Target, an SRPBCC domain-containing protein from a Betaproteobacteria bacterium: MILARVFDAPRELMWKLWTEREHIGKWWGPKGFTLPGCEMDFRPGGTYRFVMRGPDGLDNPFHGVYREIVRNERIVFTAILDELPGHELLTTVTFADEGGKTKLTVRQTTPPGEAGRGQNQGWSETLARLADLAAEETKHGRRK

Starting binder, a nanobody (VHH), numbered sequentially rather than by an antibody scheme: EVQLVESGGGLVQAGGSLRLSCVASGIDIGGSTMAWYRQPPGNERDWVATIGKRRTLYADSVKGRFTVSRDNAKNTLYLQMNSLEPEDTATYYCWDYLFAIWGQGTLVTVSS

Computed backbone of the complex, before any changes:
């Protein structure tokens, strides 16, 4: 899967929203989902554990490792749903400056190389929530 | 590539039954948590049922009338809908939790 979106916010803000625990819980997940569990050691080789809760009330814990971190440019991390320990996703997020805006690209694959390709409306909804948060943070910053 | 394709929708009279299918490709649904959602005309998307490795959950509005199941050999998720009511009219979507994707949807219309 590859999904790209241009955000009307600078890379540094988008990076902050992706990498700081207090922000991730505000936007992570498709419409109707929440993130009641969010633990992260954001460094190369650091681990994380999220719990995503759907509208069904079911908790979906997943965990992974930050494989690569290049500040304001790229994050590479793994994800394993606790219920599906044999399926490891590899996610690459890139942040490209576009004239003061940010082109954010999410690429997600499964080993051994068969890409999880197709329309991914869950990630599209998640990035729409991120766009809303980025817009709110920009307004807040300007007022201060 | 991961795809979900719903089918089996149609027009049915109240009290009738339908069986919806969701054929998955690019993912083995046998180990996945999957769900059915529906979107009534002009309304928000509602959760219907979830089938996981260990648990099956239903929204209160469909308990006892709807049954979610899967056939791993056909890589297909099913929703058996019995005792249909006009309020069940909606576009029905299957959802995969691993890839966070929807299918295209299949329309169910329940007439009184």
């Amino acid at each position: 899967m590859i999904l790209a979106r241009v955000f009307d916010a600078p890379r540094e803000l988008m990076w902050k929203l992706w990498t700081e625990r207090e922000h991730i819980g505000k936007w992570w997940g498709p419409k109707g989902f929440t993130l009641p569990g969010c633990e992260m050691d954001f460094r190369p080789g650091g681990t994380y554990r999220f719990v995503m809760r759907g509208p069904d009330g079911l908790d979906n814990p997943f965990h992974g490792v930050y494989r690569e971190i290049v500040r304001n440019e790229r994050i590479v991390f793994t994800a394993i749903l606790d219920e599906l320990p044999g399926h490891e996703l590899l996610t690459t997020v890139t942040f490209a400056d576009e004239g003061g805006k940010t082109k954010l690209t999410v690429r997600q694959t499964t080993p051994p190389g068969e890409a999880g390709r197709g329309q991914n409306q869950g990630w599209s909804e998640t990035l729409a929530r991120l766009a809303d948060l980025a817009a709110e943070e920009t307004k807040h910053g300007r007022r201060k | 590539e991961v795809q979900l394709v719903e089918s089996g929708g149609g027009l049915v009279q109240a009290g009738g039954s339908l069986r919806l299918s969701c054929v998955a490709s690019g993912i083995d649904i046998g180990g996945s948590t999957m769900a059915w959602y529906r979107q009534p005309p002009g309304n928000e998307r509602d959760w219907v049922a979830t089938i996981g490795k260990r648990r099956t959950l239903y929204a209160d509005s469909v308990k006892g009338r709807f049954t979610v199941s899967r056939d791993n050999a056909k890589n297909t998720l099913y929703l058996q809908m019995n005792s249909l009511e006009p309020e069940d009219t909606a576009t029905y979507y299957c959802w995969d939790y691993l890839f966070a994707i929807w299918g295209q949807g299949t329309l169910v219309t329940v007439s009184s």

The site combines target loops, which carry F33, D56, E83 and L84, with strand residues such as L58 and L89 and a helix bearing G122 and E125. The nanobody meets it with all three CDRs and part of its framework. Every structure and outcome here is computed, not measured.

Design 1 makes the edit L98G in CDR3, where the leucine rests against target L81, L84, H87 and L89. Predicted binding shows a loss relative to the running best, here the starting nanobody. No reliable pose emerges, probably because glycine leaves this largely hydrophobic patch uncovered.

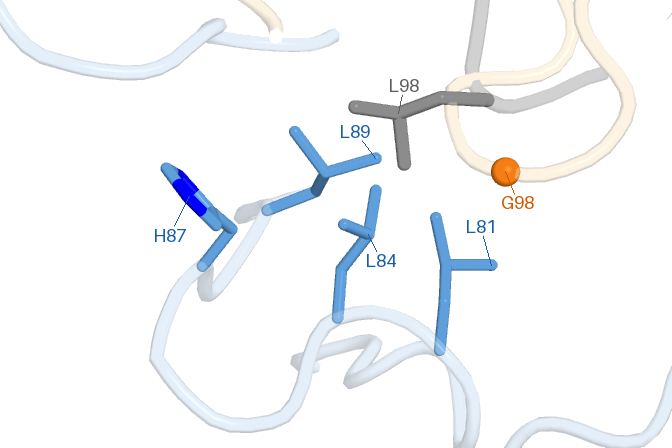
L98G beside target L81, L84, H87 and L89, with the old side chain gray, the new one orange and target residues blue. Throughout, dashed lines are the polar contacts of just the one model drawn; some don't hold up in repeat predictions, and the text doesn't count them.

Design 2 combines K53Q in CDR2, where the lysine grazes target E83, with I101K in CDR3, where the isoleucine lies against target N120. The modelled complex is weaker and its arrangement uncertain. Removing a positive charge near E83 or adding one near target R117 could be responsible.

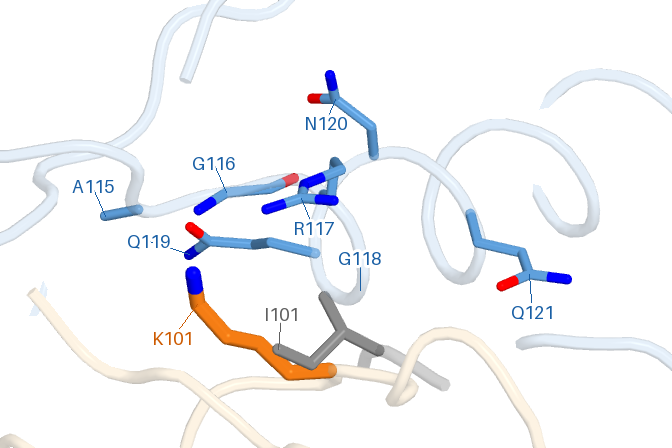
I101K beside the target stretch from A115 to Q121.

Design 3 pairs T50D with L98M. Binder T50, in CDR2, hydrogen-bonds to target D56, and L98 covers the leucine-rich patch. The variant is predicted to bind more loosely, with no dependable pose. An aspartate facing D56 may be repelled, though the methionine could also contribute.

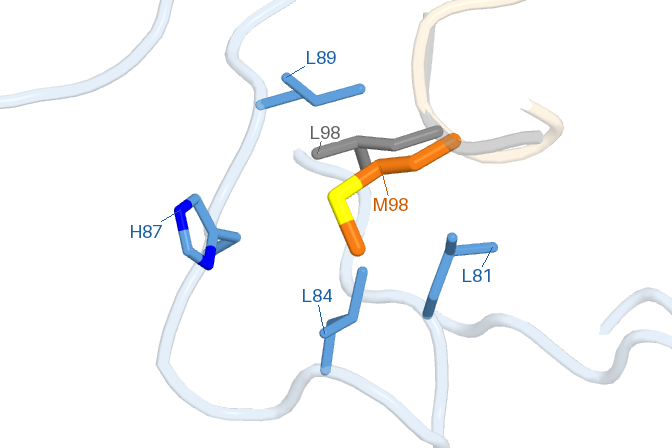
L98M, laid onto the earlier pose, with target L81, L84, H87 and L89.

Design 4 makes Y97N and L98M. Binder Y97, next to the patch-covering L98, presses on target F33 and N60 and hydrogen-bonds to D56. Computed affinity goes down, and the binder cannot be placed with confidence. Asparagine plausibly lacks the tyrosine's reach and surface, but the edits are not separated.

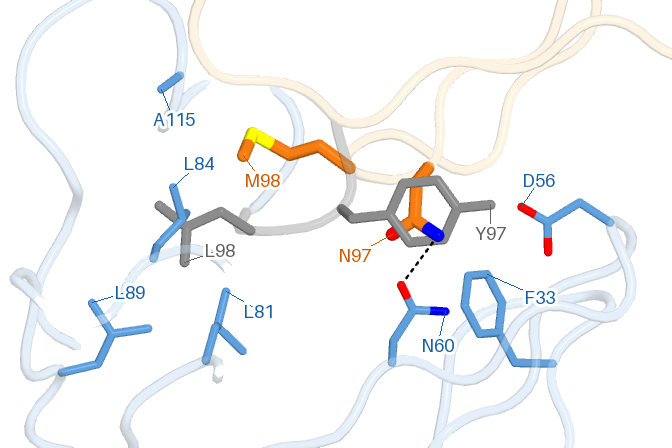
Y97N and L98M near target F33, D56, N60, L81 and L84.

Design 5 replaces the same tyrosine, partner of target F33, D56 and N60, with the single edit Y97R. The predicted verdict is a loss, again without a settled pose. Arginine could in principle pair with D56, so the result suggests that the aromatic ring matters here.

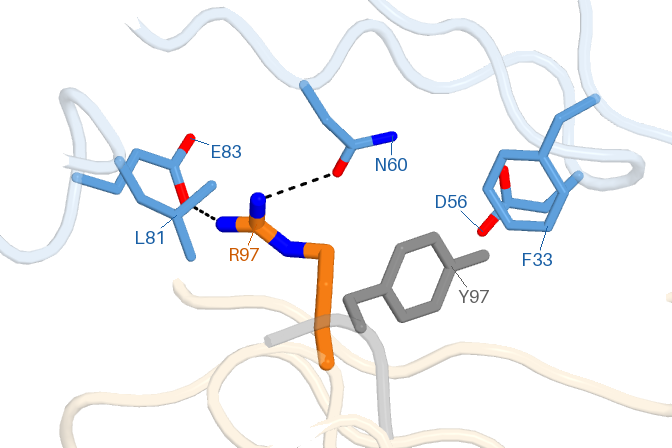
Y97R among target F33, D56, N60, L81 and E83.

Design 6 makes F99K in CDR3, where the phenylalanine sits on target L89 and T110 and its backbone hydrogen-bonds to N120. The edit decreases predicted affinity and leaves the pose unresolved. A flexible, charged chain is probably a poor substitute for a ring on this surface.

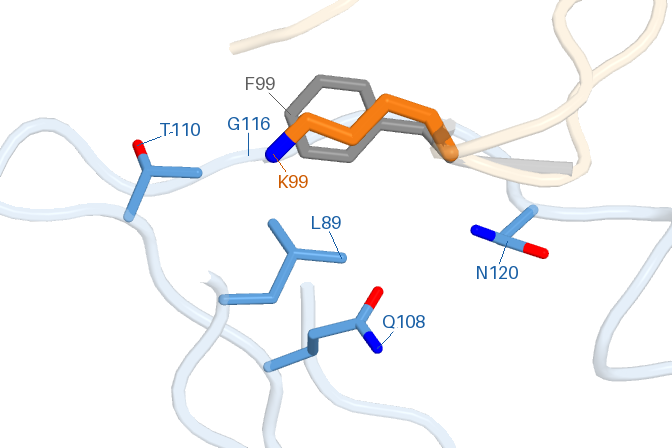
F99K, laid onto the earlier pose, near target L89, T110 and N120.

Design 7 makes T33I in CDR1, where the threonine hydrogen-bonds to target E83. The computed result is a gain over the running best, and the edit is carried forward. Isoleucine gives up the bond and leans against E83 instead, perhaps covering the nonpolar stem of the glutamate.

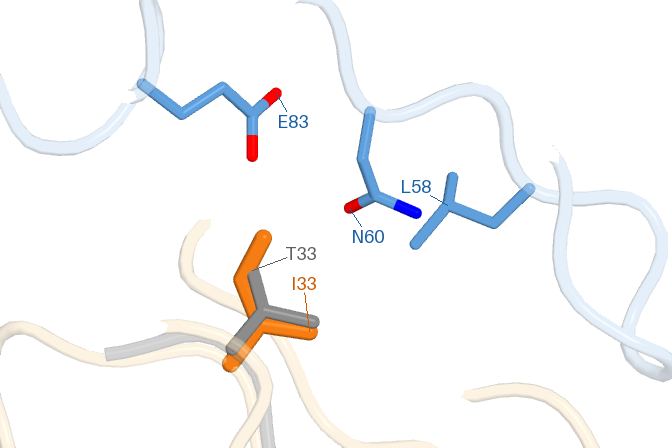
T33I with target L58, N60 and E83.

Design 8 combines G31E in CDR1, where the glycine skims target L84, with A100F in CDR3, where the alanine forms a backbone-to-backbone hydrogen bond with target G122. The modelled complex is far tighter, and both edits are kept. Binder F100 retains that bond and nestles against target P30, F33 and M52, while binder E31 only brushes target L84 and H87. Filling a hydrophobic hollow is the likelier explanation, although neither edit is tested alone.

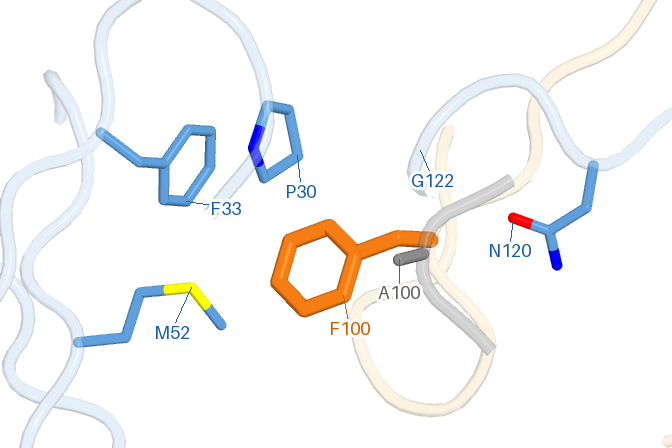
A100F with target P30, F33, M52, N120 and G122.

Design 9 makes Y97K and L98I. In the running best, Y97 contacts target F33 and D56, and L98 contacts target L84 and H87. The variant is predicted to bind far more loosely. The lysine turns to target N60 and L81, hydrogen-bonding to N60, while the isoleucine keeps the leucine's partners and adds L89. Binder F100 also leaves target F33, so the loss of two aromatic contacts there may explain the drop.

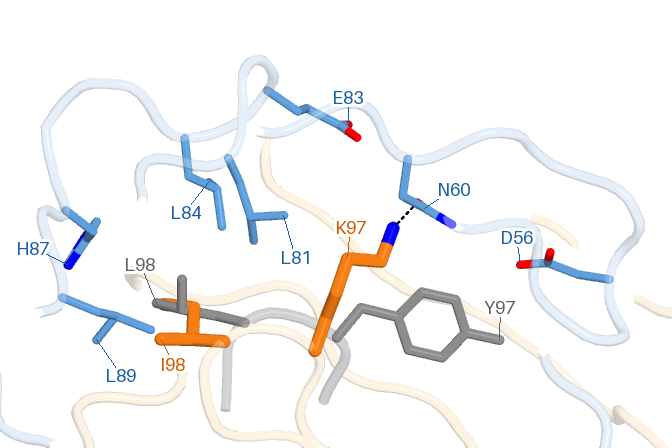
Y97K and L98I near target D56, N60, L81, L84, H87 and L89.

Design 10 pairs S32K in CDR1, where the serine just reaches target L84, with F99G, at the ring lying on target L89, T110 and P111. Computed affinity falls sharply. The lysine forms a salt bridge with target E114 but sits near the like charge of R117, and the glycine keeps only the backbone bond to target N120. The new ion pair apparently cannot offset the missing ring.

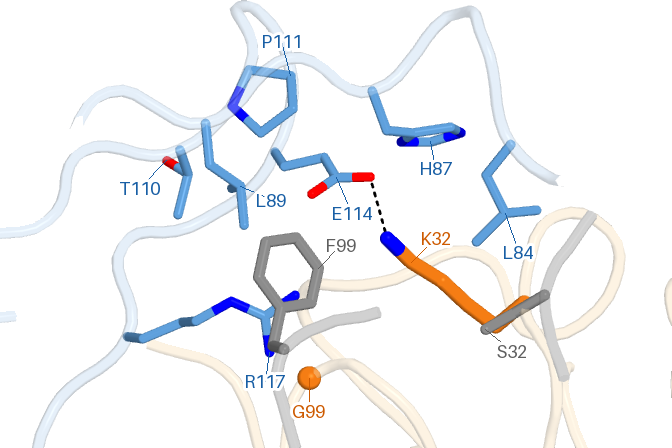
S32K and F99G near target L89, T110, P111, E114 and R117.

Design 11 makes T50I and K53Y in CDR2. Binder T50 touches and hydrogen-bonds to target D56, and K53 lightly contacts target E83 and L84. The predicted verdict is a large loss, with no trustworthy pose. Each edit removes a polar partner from near an acidic residue, and either could be the cause.

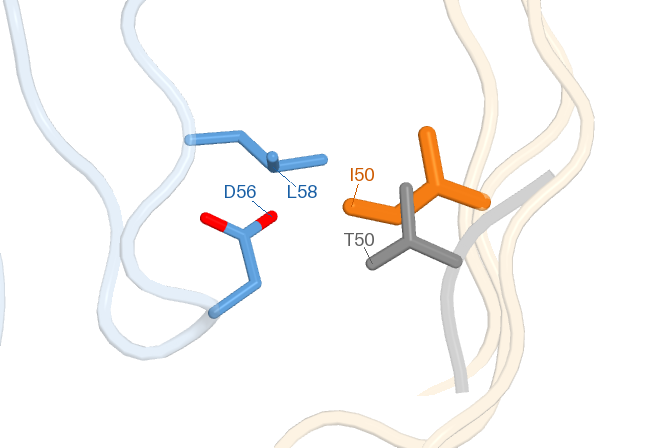
T50I beside target D56 and L58.

Design 12 combines the reversion I33T, at the isoleucine resting on target E83, with L98M, at the leucine on target L84 and H87. The pair greatly decreases predicted affinity. Threonine regains its hydrogen bond to E83 and methionine adds target L81 and L89, but binder F100 loses target F33 and binder W102 loses its backbone bond to target Q121. Extra local contacts may come at the expense of seating the rest of CDR3.

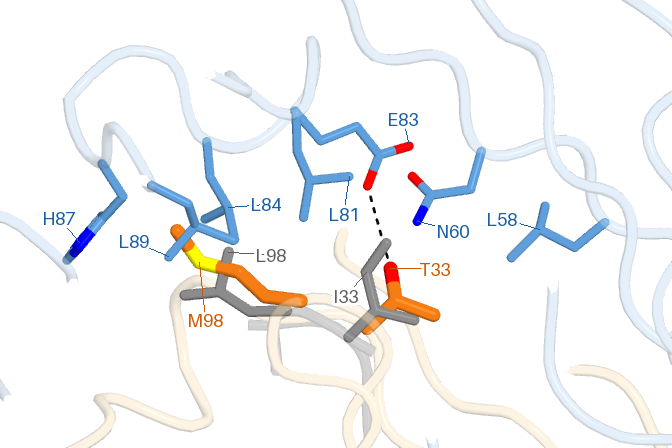
I33T and L98M near target L81, E83, L84, H87 and L89.

Design 13 makes F99Y, adding a hydroxyl to the ring on target L89, T110 and P111. Computed binding shows a large loss relative to the running best. Tyrosine keeps all the same partners, so its own contacts do not explain the result. Elsewhere, binder F100 slips off target F33, and binder R45 and W102 lose hydrogen bonds, suggesting a shifted pose.

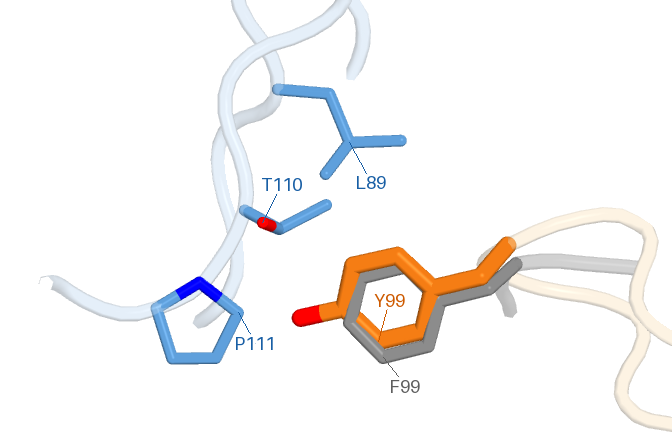
F99Y against target L89, T110 and P111.

Design 14 introduces S32R, at the serine grazing target L84, and G52K, at a CDR2 glycine with no stable target contact. The modelled complex is tighter, and both edits are carried forward. Binder K52 lies along target L58 and E83 and forms a salt bridge with E83, as binder K53 now does too. Binder R32 only skims target L84 and H87. Charge pairing at E83 is the probable source of the gain, though it is not isolated.

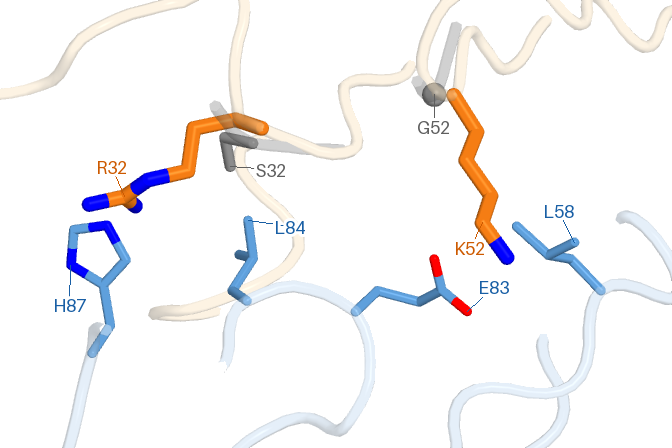
S32R and G52K with target L58, E83, L84 and H87.

Design 15 pairs L57V, at a CDR2 leucine touching target L58, with F99Y, at a ring now contacting target L89, T110 and R117. The variant is predicted to bind about as well as the running best and is not adopted. Valine still reaches L58, and tyrosine adds target P111 and a hydrogen bond to E114, while binder K52 loses its salt bridge. These changes may roughly cancel.

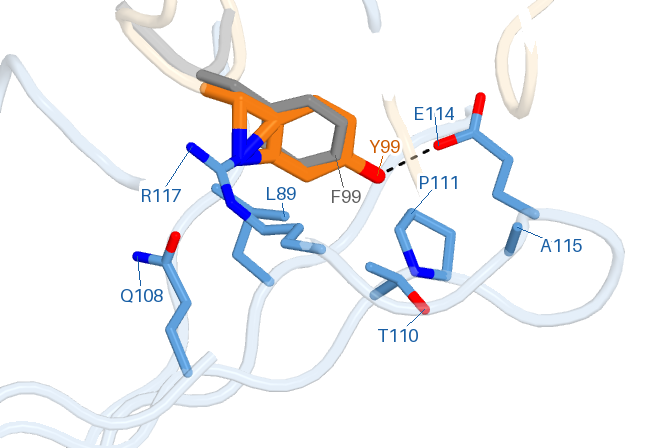
F99Y near target L89, T110, P111, E114 and R117.

Design 16 makes I33T and F99Y, at the residues resting on target E83 and on target L89, T110 and R117, respectively. Predicted affinity goes down. Threonine barely reaches target L58, N60 and E83, and tyrosine keeps L89 and T110 but loses R117 and does not bond to E114. Both positions seem to loosen, so neither takes sole blame.

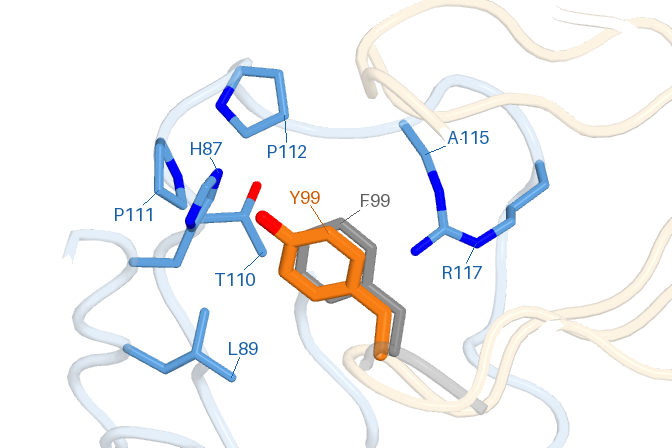
F99Y near target L89, T110, P111 and R117.

Design 17 makes I101K alone, where the isoleucine now lies against target Q119. The computed verdict is a loss. Lysine hydrogen-bonds to the backbone of target R117 and Q119, but binder V2 loses its backbone bond to target G116, F99 its packing on R117, and K53 its salt bridge. The lysine may unsettle the fit against this target loop.

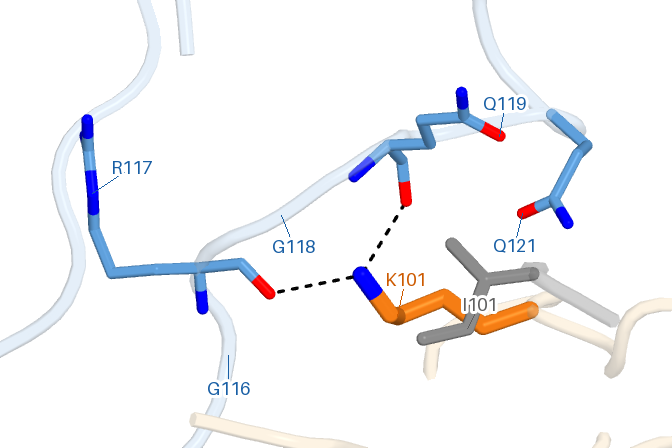
I101K beside target G116, R117, G118, Q119 and Q121.

The best overall is design 14, which carries G31E, S32R, T33I, G52K and A100F and is predicted, with a confidently modelled interface, to bind far better than the start: EVQLVESGGGLVQAGGSLRLSCVASGIDIGERIMAWYRQPPGNERDWVATIKKRRTLYADSVKGRFTVSRDNAKNTLYLQMNSLEPEDTATYYCWDYLFFIWGQGTLVTVSS

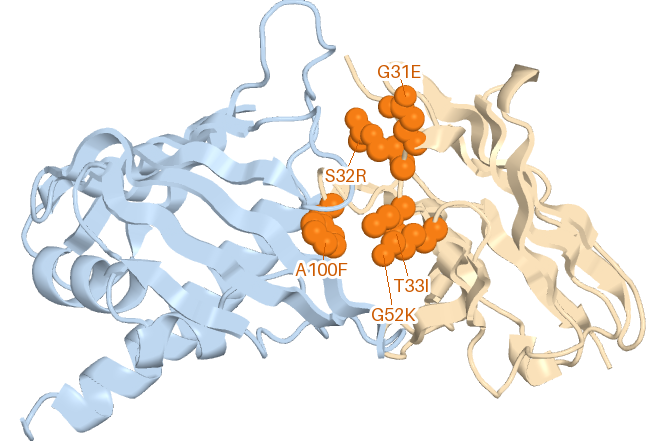
The final complex, with the target pale blue, the binder pale orange and side chains that differ from the start as orange spheres.

The predictions favor a hydrophobic CDR3 at the center of the interface: tyrosine at 97 for target F33 and D56, leucine at 98 for target L81, L84 and H87, phenylalanine at 99 for target L89 and T110, a large ring at 100 for target P30, F33 and M52, and isoleucine at 101. Around it, they favor isoleucine at 33 and lysines at 52 and 53 facing target E83, and threonine at 50 to hydrogen-bond with target D56. The unedited framework adds salt bridges from E44 to target K31 and from R45 to target E125, with W95 on target F33 and W102 against the helix.

The predictions disfavor glycine at 98 or 99 and positive charges at 97, 99 or 101. Tyrosine at 99 at best breaks even, and methionine at 98 and replacements of T50 appear only in losing combinations. New polar contacts tend not to pay when they displace existing packing.